User: The target is a bacterial VCBS repeat-containing protein, possibly a single domain of it, and the binder is a 72-residue minibinder.

Target sequence: MDEVVWAQQKDITSHLGSEHREVVEQWLASSKLALRVATTIADNSNKEGLAITRKERGKGYHPYYAVGDFNGDRKQDFAIALISNRKRKEPFAIAIFNGPVSKNSVPAYFAEGWDLSDGGLFGDKAGVMAGPFESDNCVILRKRGKKYVMKDCLEE

Starting binder: MSMLEEMSEALREMARGNEEGAEEFKRIVGQADPADLEEMIAAARELMKTAPPEERKGYSDGERYLRRKLRQ

Predicted starting complex, target first:
Amino acid sequence: MDEVVWAQQKDITSHLGSEHREVVEQWLASSKLALRVATTIADNSNKEGLAITRKERGKGYHPYYAVGDFNGDRKQDFAIALISNRKRKEPFAIAIFNGPVSKNSVPAYFAEGWDLSDGGLFGDKAGVMAGPFESDNCVILRKRGKKYVMKDCLEE
Amino acid sequence: MSMLEEMSEALREMARGNEEGAEEFKRIVGQADPADLEEMIAAARELMKTAPPEERKGYSDGERYLRRKLRQ
Repeated sequence: MDEVVWAQQKDITSHLGSEHREVVEQWLASSKLALRVATTIADNSNKEGLAITRKERGKGYHPYYAVGDFNGDRKQDFAIALISNRKRKEPFAIAIFNGPVSKNSVPAYFAEGWDLSDGGLFGDKAGVMAGPFESDNCVILRKRGKKYVMKDCLEE
Repeated sequence: MSMLEEMSEALREMARGNEEGAEEFKRIVGQADPADLEEMIAAARELMKTAPPEERKGYSDGERYLRRKLRQ
């Protein structure tokens, strides 16, 4: 079995909490988008930056999955990076699901056209930050009402 | 011209895709002490704020290089 077949047979959602896995799997199936969950092994090219980030944020940090209360409403939200089966340039997408989630939940935020190969997602009470490791070339996705608005990290 | 000004000019040329600029950027950074490197990181962030979109990645790559050098 070659490396590609082995990686594709691996449960690419095994890092997700079981409730979040169900939500993402159902949403991807029903939406019929040509996207899969992005994984560190297959999709991240900045292993040095990841190692530094894990030293700062903990060994459990995942670049493509962030969980937290992104707006302080005491409900657990999550963000996930997805990757296109077809696109070559900027193949990542970001989806953010507001909690509480259920089987039929859809993202409150979804956008394609990201390059997260050298970085990832970061979640906290300020929202979801996305961008390269080791650089302030990033954006912050902040919840406003039921939507998210994007702000350049350098504007703060 | 100061080291900070020389770094900033080289970084701008690197962000435009000039190979000579990238080589000069690395040469200047190799001579910098930690205090210089911290000033250079701040300058790279300021340059990035007003950079054309097509040049932002180059400034970001330079910022990463500076941060890695500071950690050595």

What is the site like?

Advisor: It is largely made of loops and rich in acids. The target's Phe133 to Cys138 stretch includes Glu134 and Asp136, with Glu48, Asp118 and Asp152 also in the site, while Ile52 and Leu154 offer nonpolar surface. The binder faces it with helices 3 and 4. All structures and effects on binding here are computed, not measured.

User: The first step puts glutamine in place of both Met40 and Glu63 in the binder. Met40, on helix 3, has no steady contact. Glu63, on helix 4, hydrogen-bonds to the target's Ser135 and Asp136 backbone, close to that aspartate's charge.

Advisor: This is predicted to strengthen binding, and the variant becomes the incumbent, the design that subsequent steps build on. Gln63 hydrogen-bonds to both backbone and side chain of the target's Asp136, while Gln40 makes no steady contact. A neutral amide probably relieves repulsion between two acids, though neither substitution is tested alone.

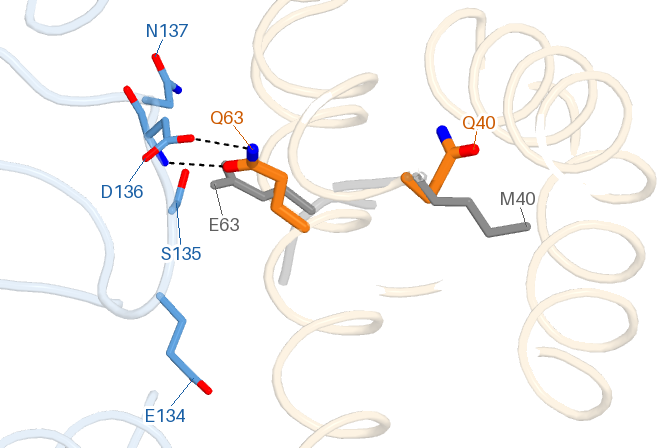
Gln63 and Gln40 with target residues Glu134 to Asn137; close-ups show old side chains gray, new ones orange and target residues blue. Each close-up shows one of several predicted models, with close polar atoms joined by dashes; the text counts only contacts that most of the models share.

User: What about glutamate in place of Lys49 and isoleucine in place of Arg68? Lys49, on helix 3, rests against the target's Leu154. Arg68, on helix 4, hydrogen-bonds to the target's Asn46 and forms salt bridges with Glu48 and Glu134.

Advisor: The pair is expected to hurt badly. No reliable binding arrangement emerges. Isoleucine cannot form salt bridges, and glutamate brings negative charge toward an acidic surface, so either could be responsible.

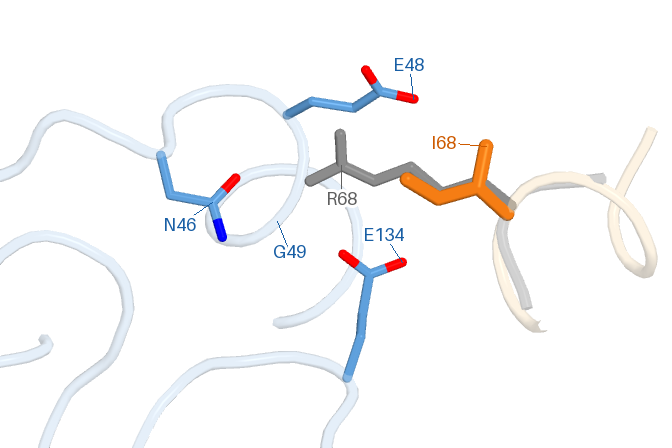
Ile68, overlaid on the earlier pose, with target Asn46, Glu48, Gly49 and Glu134.

User: Suppose histidine goes in place of Arg56 and glutamine in place of Arg68. Arg56, on helix 4, hydrogen-bonds to the target's Asn137 and pairs with Asp152; Arg68 bridges the two glutamates.

Advisor: Binding is predicted to weaken. The binder adopts a different pose, with His56 hydrogen-bonding to the target's Tyr109 and touching Met150, and Gln68 finding no lasting partner. Losing two positive anchors may be what lets it shift.

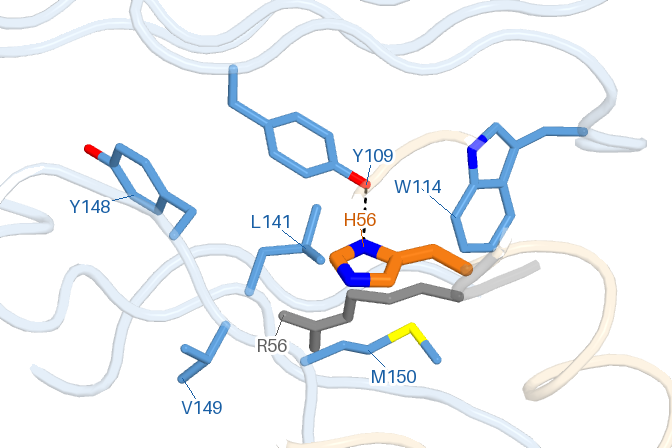
His56 and the superimposed earlier binder, with target residues including Tyr109, Trp114 and Met150.

User: And arginine in place of Gln63, which hydrogen-bonds to the target's Asp136, with methionine in place of Arg68, the partner of Glu48 and Glu134?

Advisor: Together they are expected to hurt greatly. The binder's placement becomes uncertain. Methionine is long but uncharged, and a new arginine at 63 apparently cannot make up for the one removed, or is itself a poor fit.

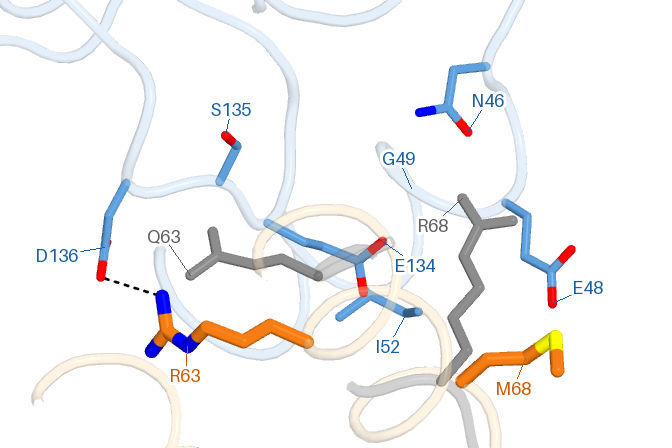
Met68 and Arg63 with target residues including Glu48, Glu134 and Asp136.

User: Next is tyrosine in place of Arg64 and asparagine in place of Arg67, both on helix 4. Arg64 pairs with the target's Asp118, touches Glu134 and hydrogen-bonds to the Phe133 backbone. Arg67 pairs with Asp136 and hydrogen-bonds to the Glu134 backbone.

Advisor: This is predicted to weaken binding sharply. There is no dependable pose to inspect. Both replacements can hydrogen-bond, but neither supplies the positive charge that the target's aspartates probably favor.

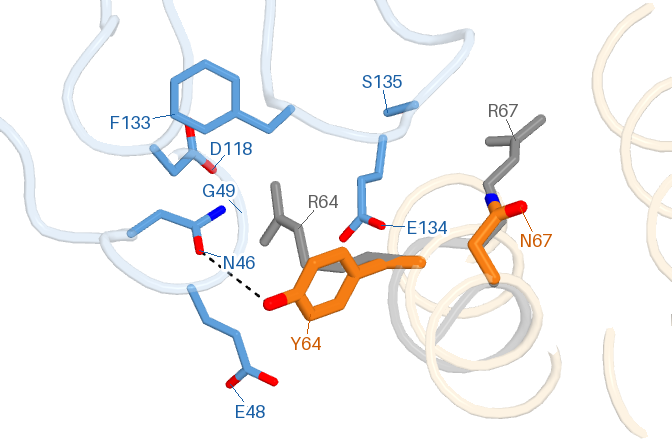
Tyr64 and Asn67 with target residues including Asp118, Phe133 and Glu134.

User: How about arginine in place of Lys49, against the target's Leu154, and glycine in place of Ala51, a loop residue with no steady contact?

Advisor: These are expected to help, and both carry forward in the new incumbent. Arg49 still lies against the target's Leu154, which the binder's Arg56 now touches too; Gly51 has no steady partner. Glycine might let the loop settle differently, but the contacts do not clearly explain the gain.

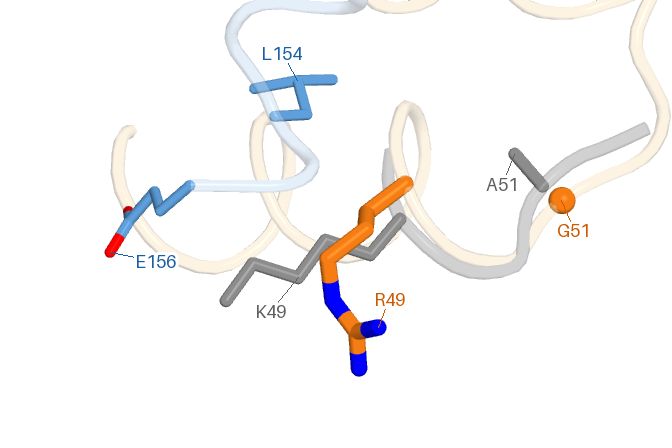
Arg49 and Gly51 with target Leu154 and Glu156.

User: What happens with tryptophan in place of both Arg64 and Arg68? The former pairs with the target's Asp118, the latter with Glu48 and Glu134.

Advisor: Predicted binding weakens drastically. No convincing complex forms. Large neutral rings are probably poor partners for these carboxylates, and they may crowd the interface as well.

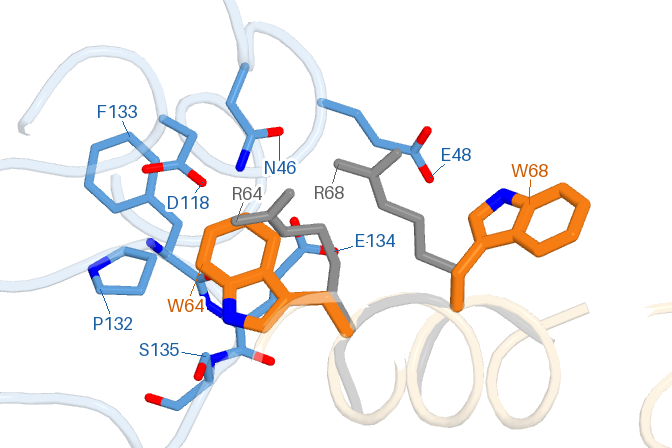
Trp64 and Trp68, overlaid on the earlier pose, with target residues including Glu48, Asp118 and Glu134.

User: Take alanine in place of Lys26, on helix 2 with no steady contact, and lysine in place of Arg49, beside the target's Leu154.

Advisor: Binding is expected to stay about the same, and the incumbent stands. Lys49 keeps the Leu154 contact, although the binder's Arg56 loses it and Met48 no longer touches the target's Asp136. Ala26 has no steady partner. Either long, basic side chain seems to serve at 49.

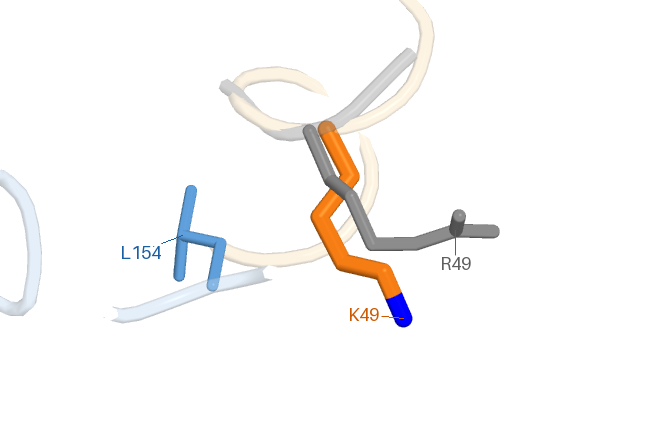
Lys49 with target Leu154.

User: Now histidine in place of Ser60 and lysine in place of Arg64. Ser60, on helix 4, hydrogen-bonds to the target's Ser135 and touches Asn137; Arg64 pairs with Asp118.

Advisor: The combination is expected to hurt severely. The binder finds no well-defined position. Lysine preserves the charge, so one suspect is histidine's bulk where a small serine meets the target loop, though arginine's branched tip may matter too.

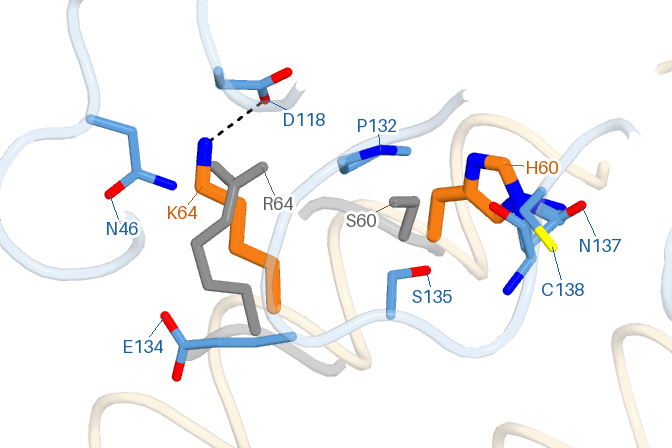
Lys64 and His60 with target residues including Asp118, Ser135 and Asn137.

User: What of isoleucine in place of Arg49, which touches the target's Leu154, and leucine in place of Arg64, which pairs with Asp118?

Advisor: These are predicted to weaken binding greatly. No trustworthy pose results. Isoleucine could in principle suit a leucine neighbor, but Leu64 cannot pair with an aspartate, and losing two positive charges probably reduces attraction to the site.

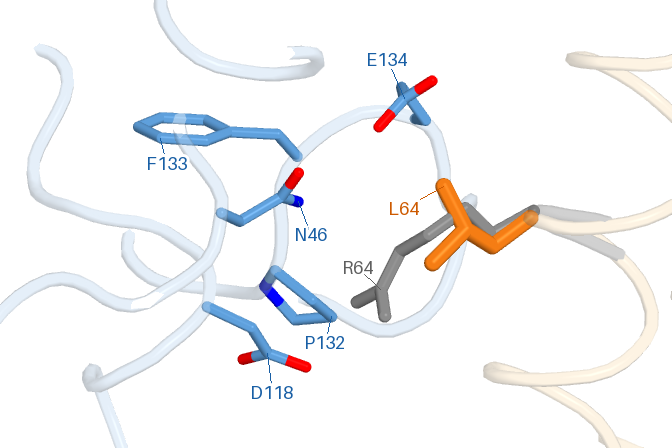
Leu64, overlaid on the earlier pose, with target residues including Asp118, Phe133 and Glu134.

User: Consider lysine in place of Arg49, again at the target's Leu154, with isoleucine in place of Gln63, the hydrogen-bond partner of Asp136.

Advisor: This is expected to hurt a great deal. Ile63 only touches the target's Ser135, with no hydrogen bonds to Asp136. Lys49 stays against Leu154, but the binder's Arg45 and Arg56 lose touch with it. Since lysine at 49 is tolerated in an earlier step, isoleucine is the likelier cause.

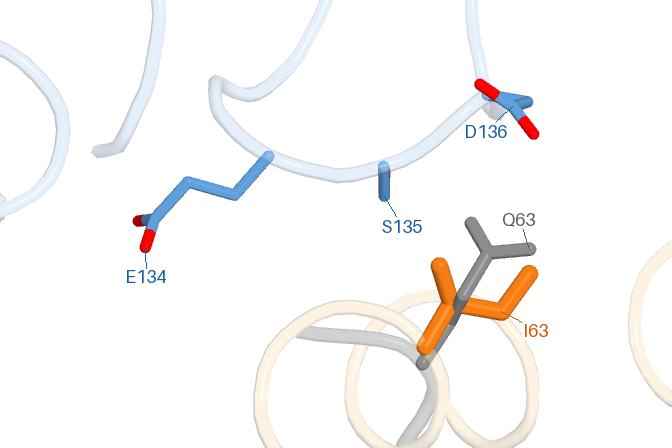
Ile63 with target Glu134, Ser135 and Asp136.

User: And methionine in place of Gln63, at the target's Asp136, with lysine in place of Arg64, at Asp118 and Glu134?

Advisor: A large weakening of binding is predicted. Lys64 keeps both the Asp118 salt bridge and the Glu134 contact. Met63 lies against the target's Ser135 and Asp136 without hydrogen-bonding. That suggests filling the space at 63 is not enough, although lysine may share the blame.

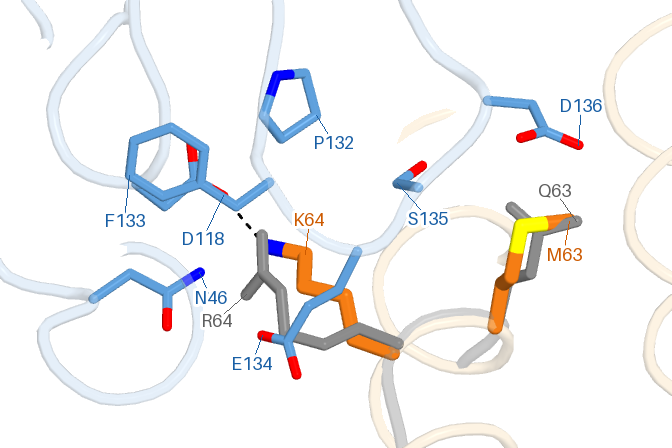
Lys64 and Met63 with target residues including Asp118, Glu134 and Asp136.

User: Here is methionine in place of Arg45 and tyrosine in place of Gln63. Arg45, on helix 3, touches the target's Leu154 and forms a salt bridge with Asp136, to which Gln63 hydrogen-bonds.

Advisor: They are expected to hurt heavily. The complex has no reliable geometry. Two polar partners of the target's Asp136 go at once, plausibly leaving its charge poorly satisfied.

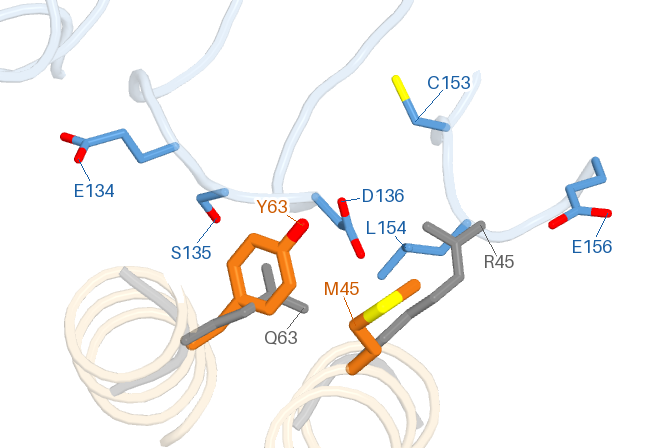
Tyr63 and Met45, overlaid on the earlier pose, with target residues including Asp136 and Leu154.

User: What about glutamate in place of Arg16, on helix 1 with no steady contact, and lysine in place of Arg49, next to the target's Leu154?

Advisor: Predicted binding is essentially unchanged, so neither is kept. Lys49 again touches Leu154, and Glu16 has no lasting contact. Reversing a charge away from the interface appears tolerable, which suggests that placement matters more than net charge.

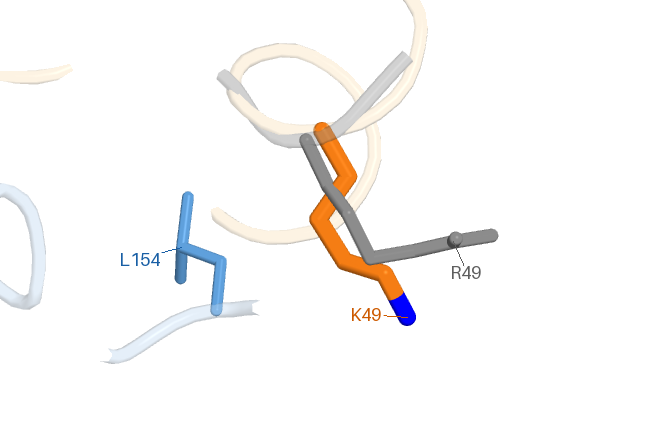
Lys49 beside target Leu154.

User: Suppose tyrosine goes in place of Arg56 and lysine in place of Ser60. Arg56 contacts the target's Asn137, Asp152 and Leu154, and Ser60 hydrogen-bonds to Ser135.

Advisor: That is predicted to weaken binding substantially. No clear docking arrangement remains. Tyrosine cannot reproduce the Asp152 salt bridge, and lysine, despite its charge, may be too long for serine's spot.

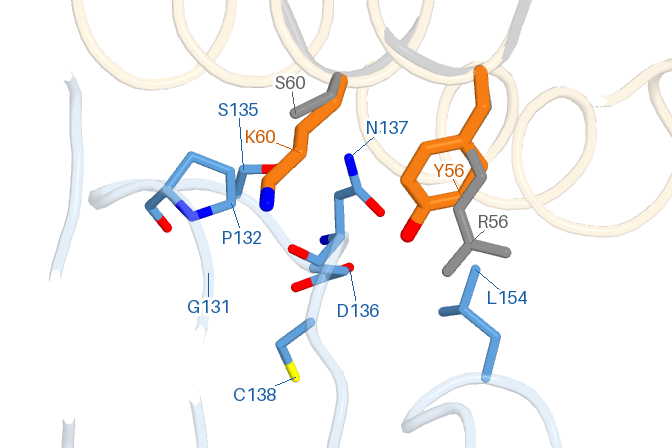
Tyr56 and Lys60, overlaid on the earlier pose, with target residues including Ser135, Asn137 and Leu154.

User: How about threonine in place of Gln63, at the target's Asp136, and leucine in place of Arg71? Arg71, on helix 4, touches the target's Ile52 and pairs with Glu134.

Advisor: The pair is expected to hurt greatly. The pose is too uncertain to give contacts. Threonine is polar but may be too short to reach Asp136, while leucine could meet Ile52 but gives up the salt bridge.

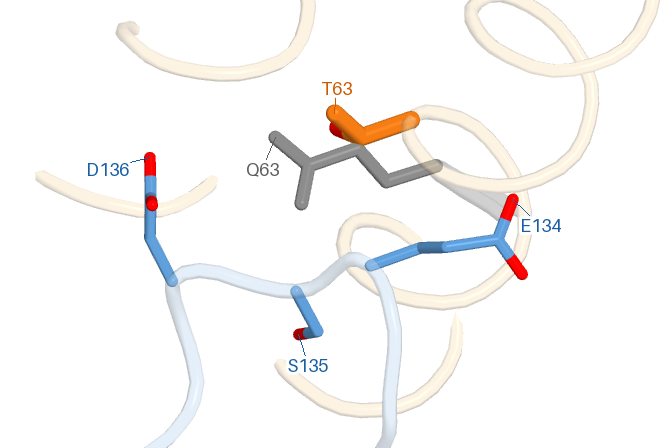
Thr63 with target Glu134, Ser135 and Asp136.

User: And isoleucine in place of Arg45 with tyrosine in place of Arg56? Both arginines touch the target's Leu154, and they pair with Asp136 and Asp152 respectively.

Advisor: Binding is predicted to weaken steeply. No credible pose appears. Nonpolar surface near Leu154 seems unable to replace two salt bridges, though the separate costs are unknown.

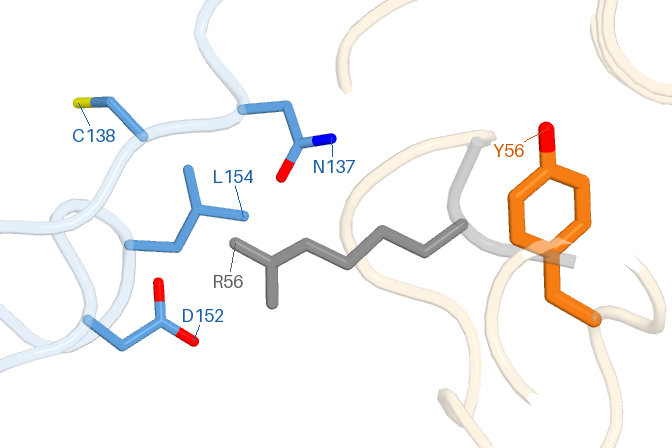
Tyr56, overlaid on the earlier pose, with target Asn137, Cys138, Asp152 and Leu154.

User: Which design is best overall?

Advisor: The incumbent from the sixth step, carrying Gln40, Arg49, Gly51 and Gln63, is predicted to bind far more strongly than the start, with a confidently modelled interface.

Its sequence: MSMLEEMSEALREMARGNEEGAEEFKRIVGQADPADLEEQIAAARELMRTGPPEERKGYSDGQRYLRRKLRQ

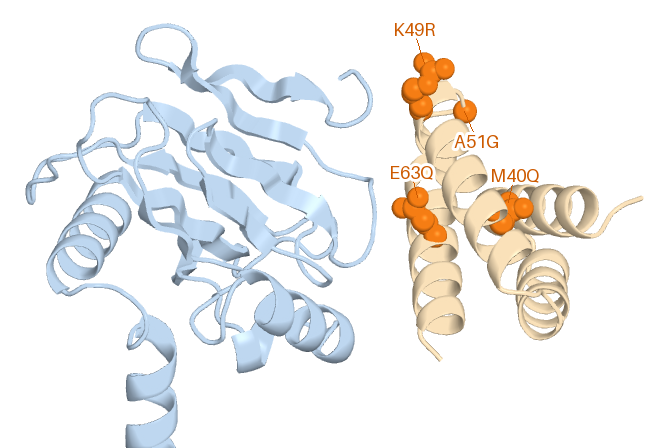
The whole complex, target pale blue and binder pale orange, with side chains that differ from the start as orange spheres.

User: What does this target want from a binder?

Advisor: The predictions favor arginines placed against the target's acids: binder Arg45 and Arg67 at Asp136, Arg56 at Asp152, Arg64 at Asp118, Arg68 at Glu48 and Glu134, and Arg71 at Glu134. Among these, they favor a neutral amide at binder position 63 to hydrogen-bond with Asp136, and a small serine at 60 against the target's Ser135 and Asn137. The binder's Met48 and either arginine or lysine at 49 cover the target's Leu154.

Because substitutions come in pairs, each position's importance is an inference. Still, the predictions argue against trading those salt-bridging arginines for neutral side chains, enlarging position 60, or putting an acid or a nonpolar residue at 63.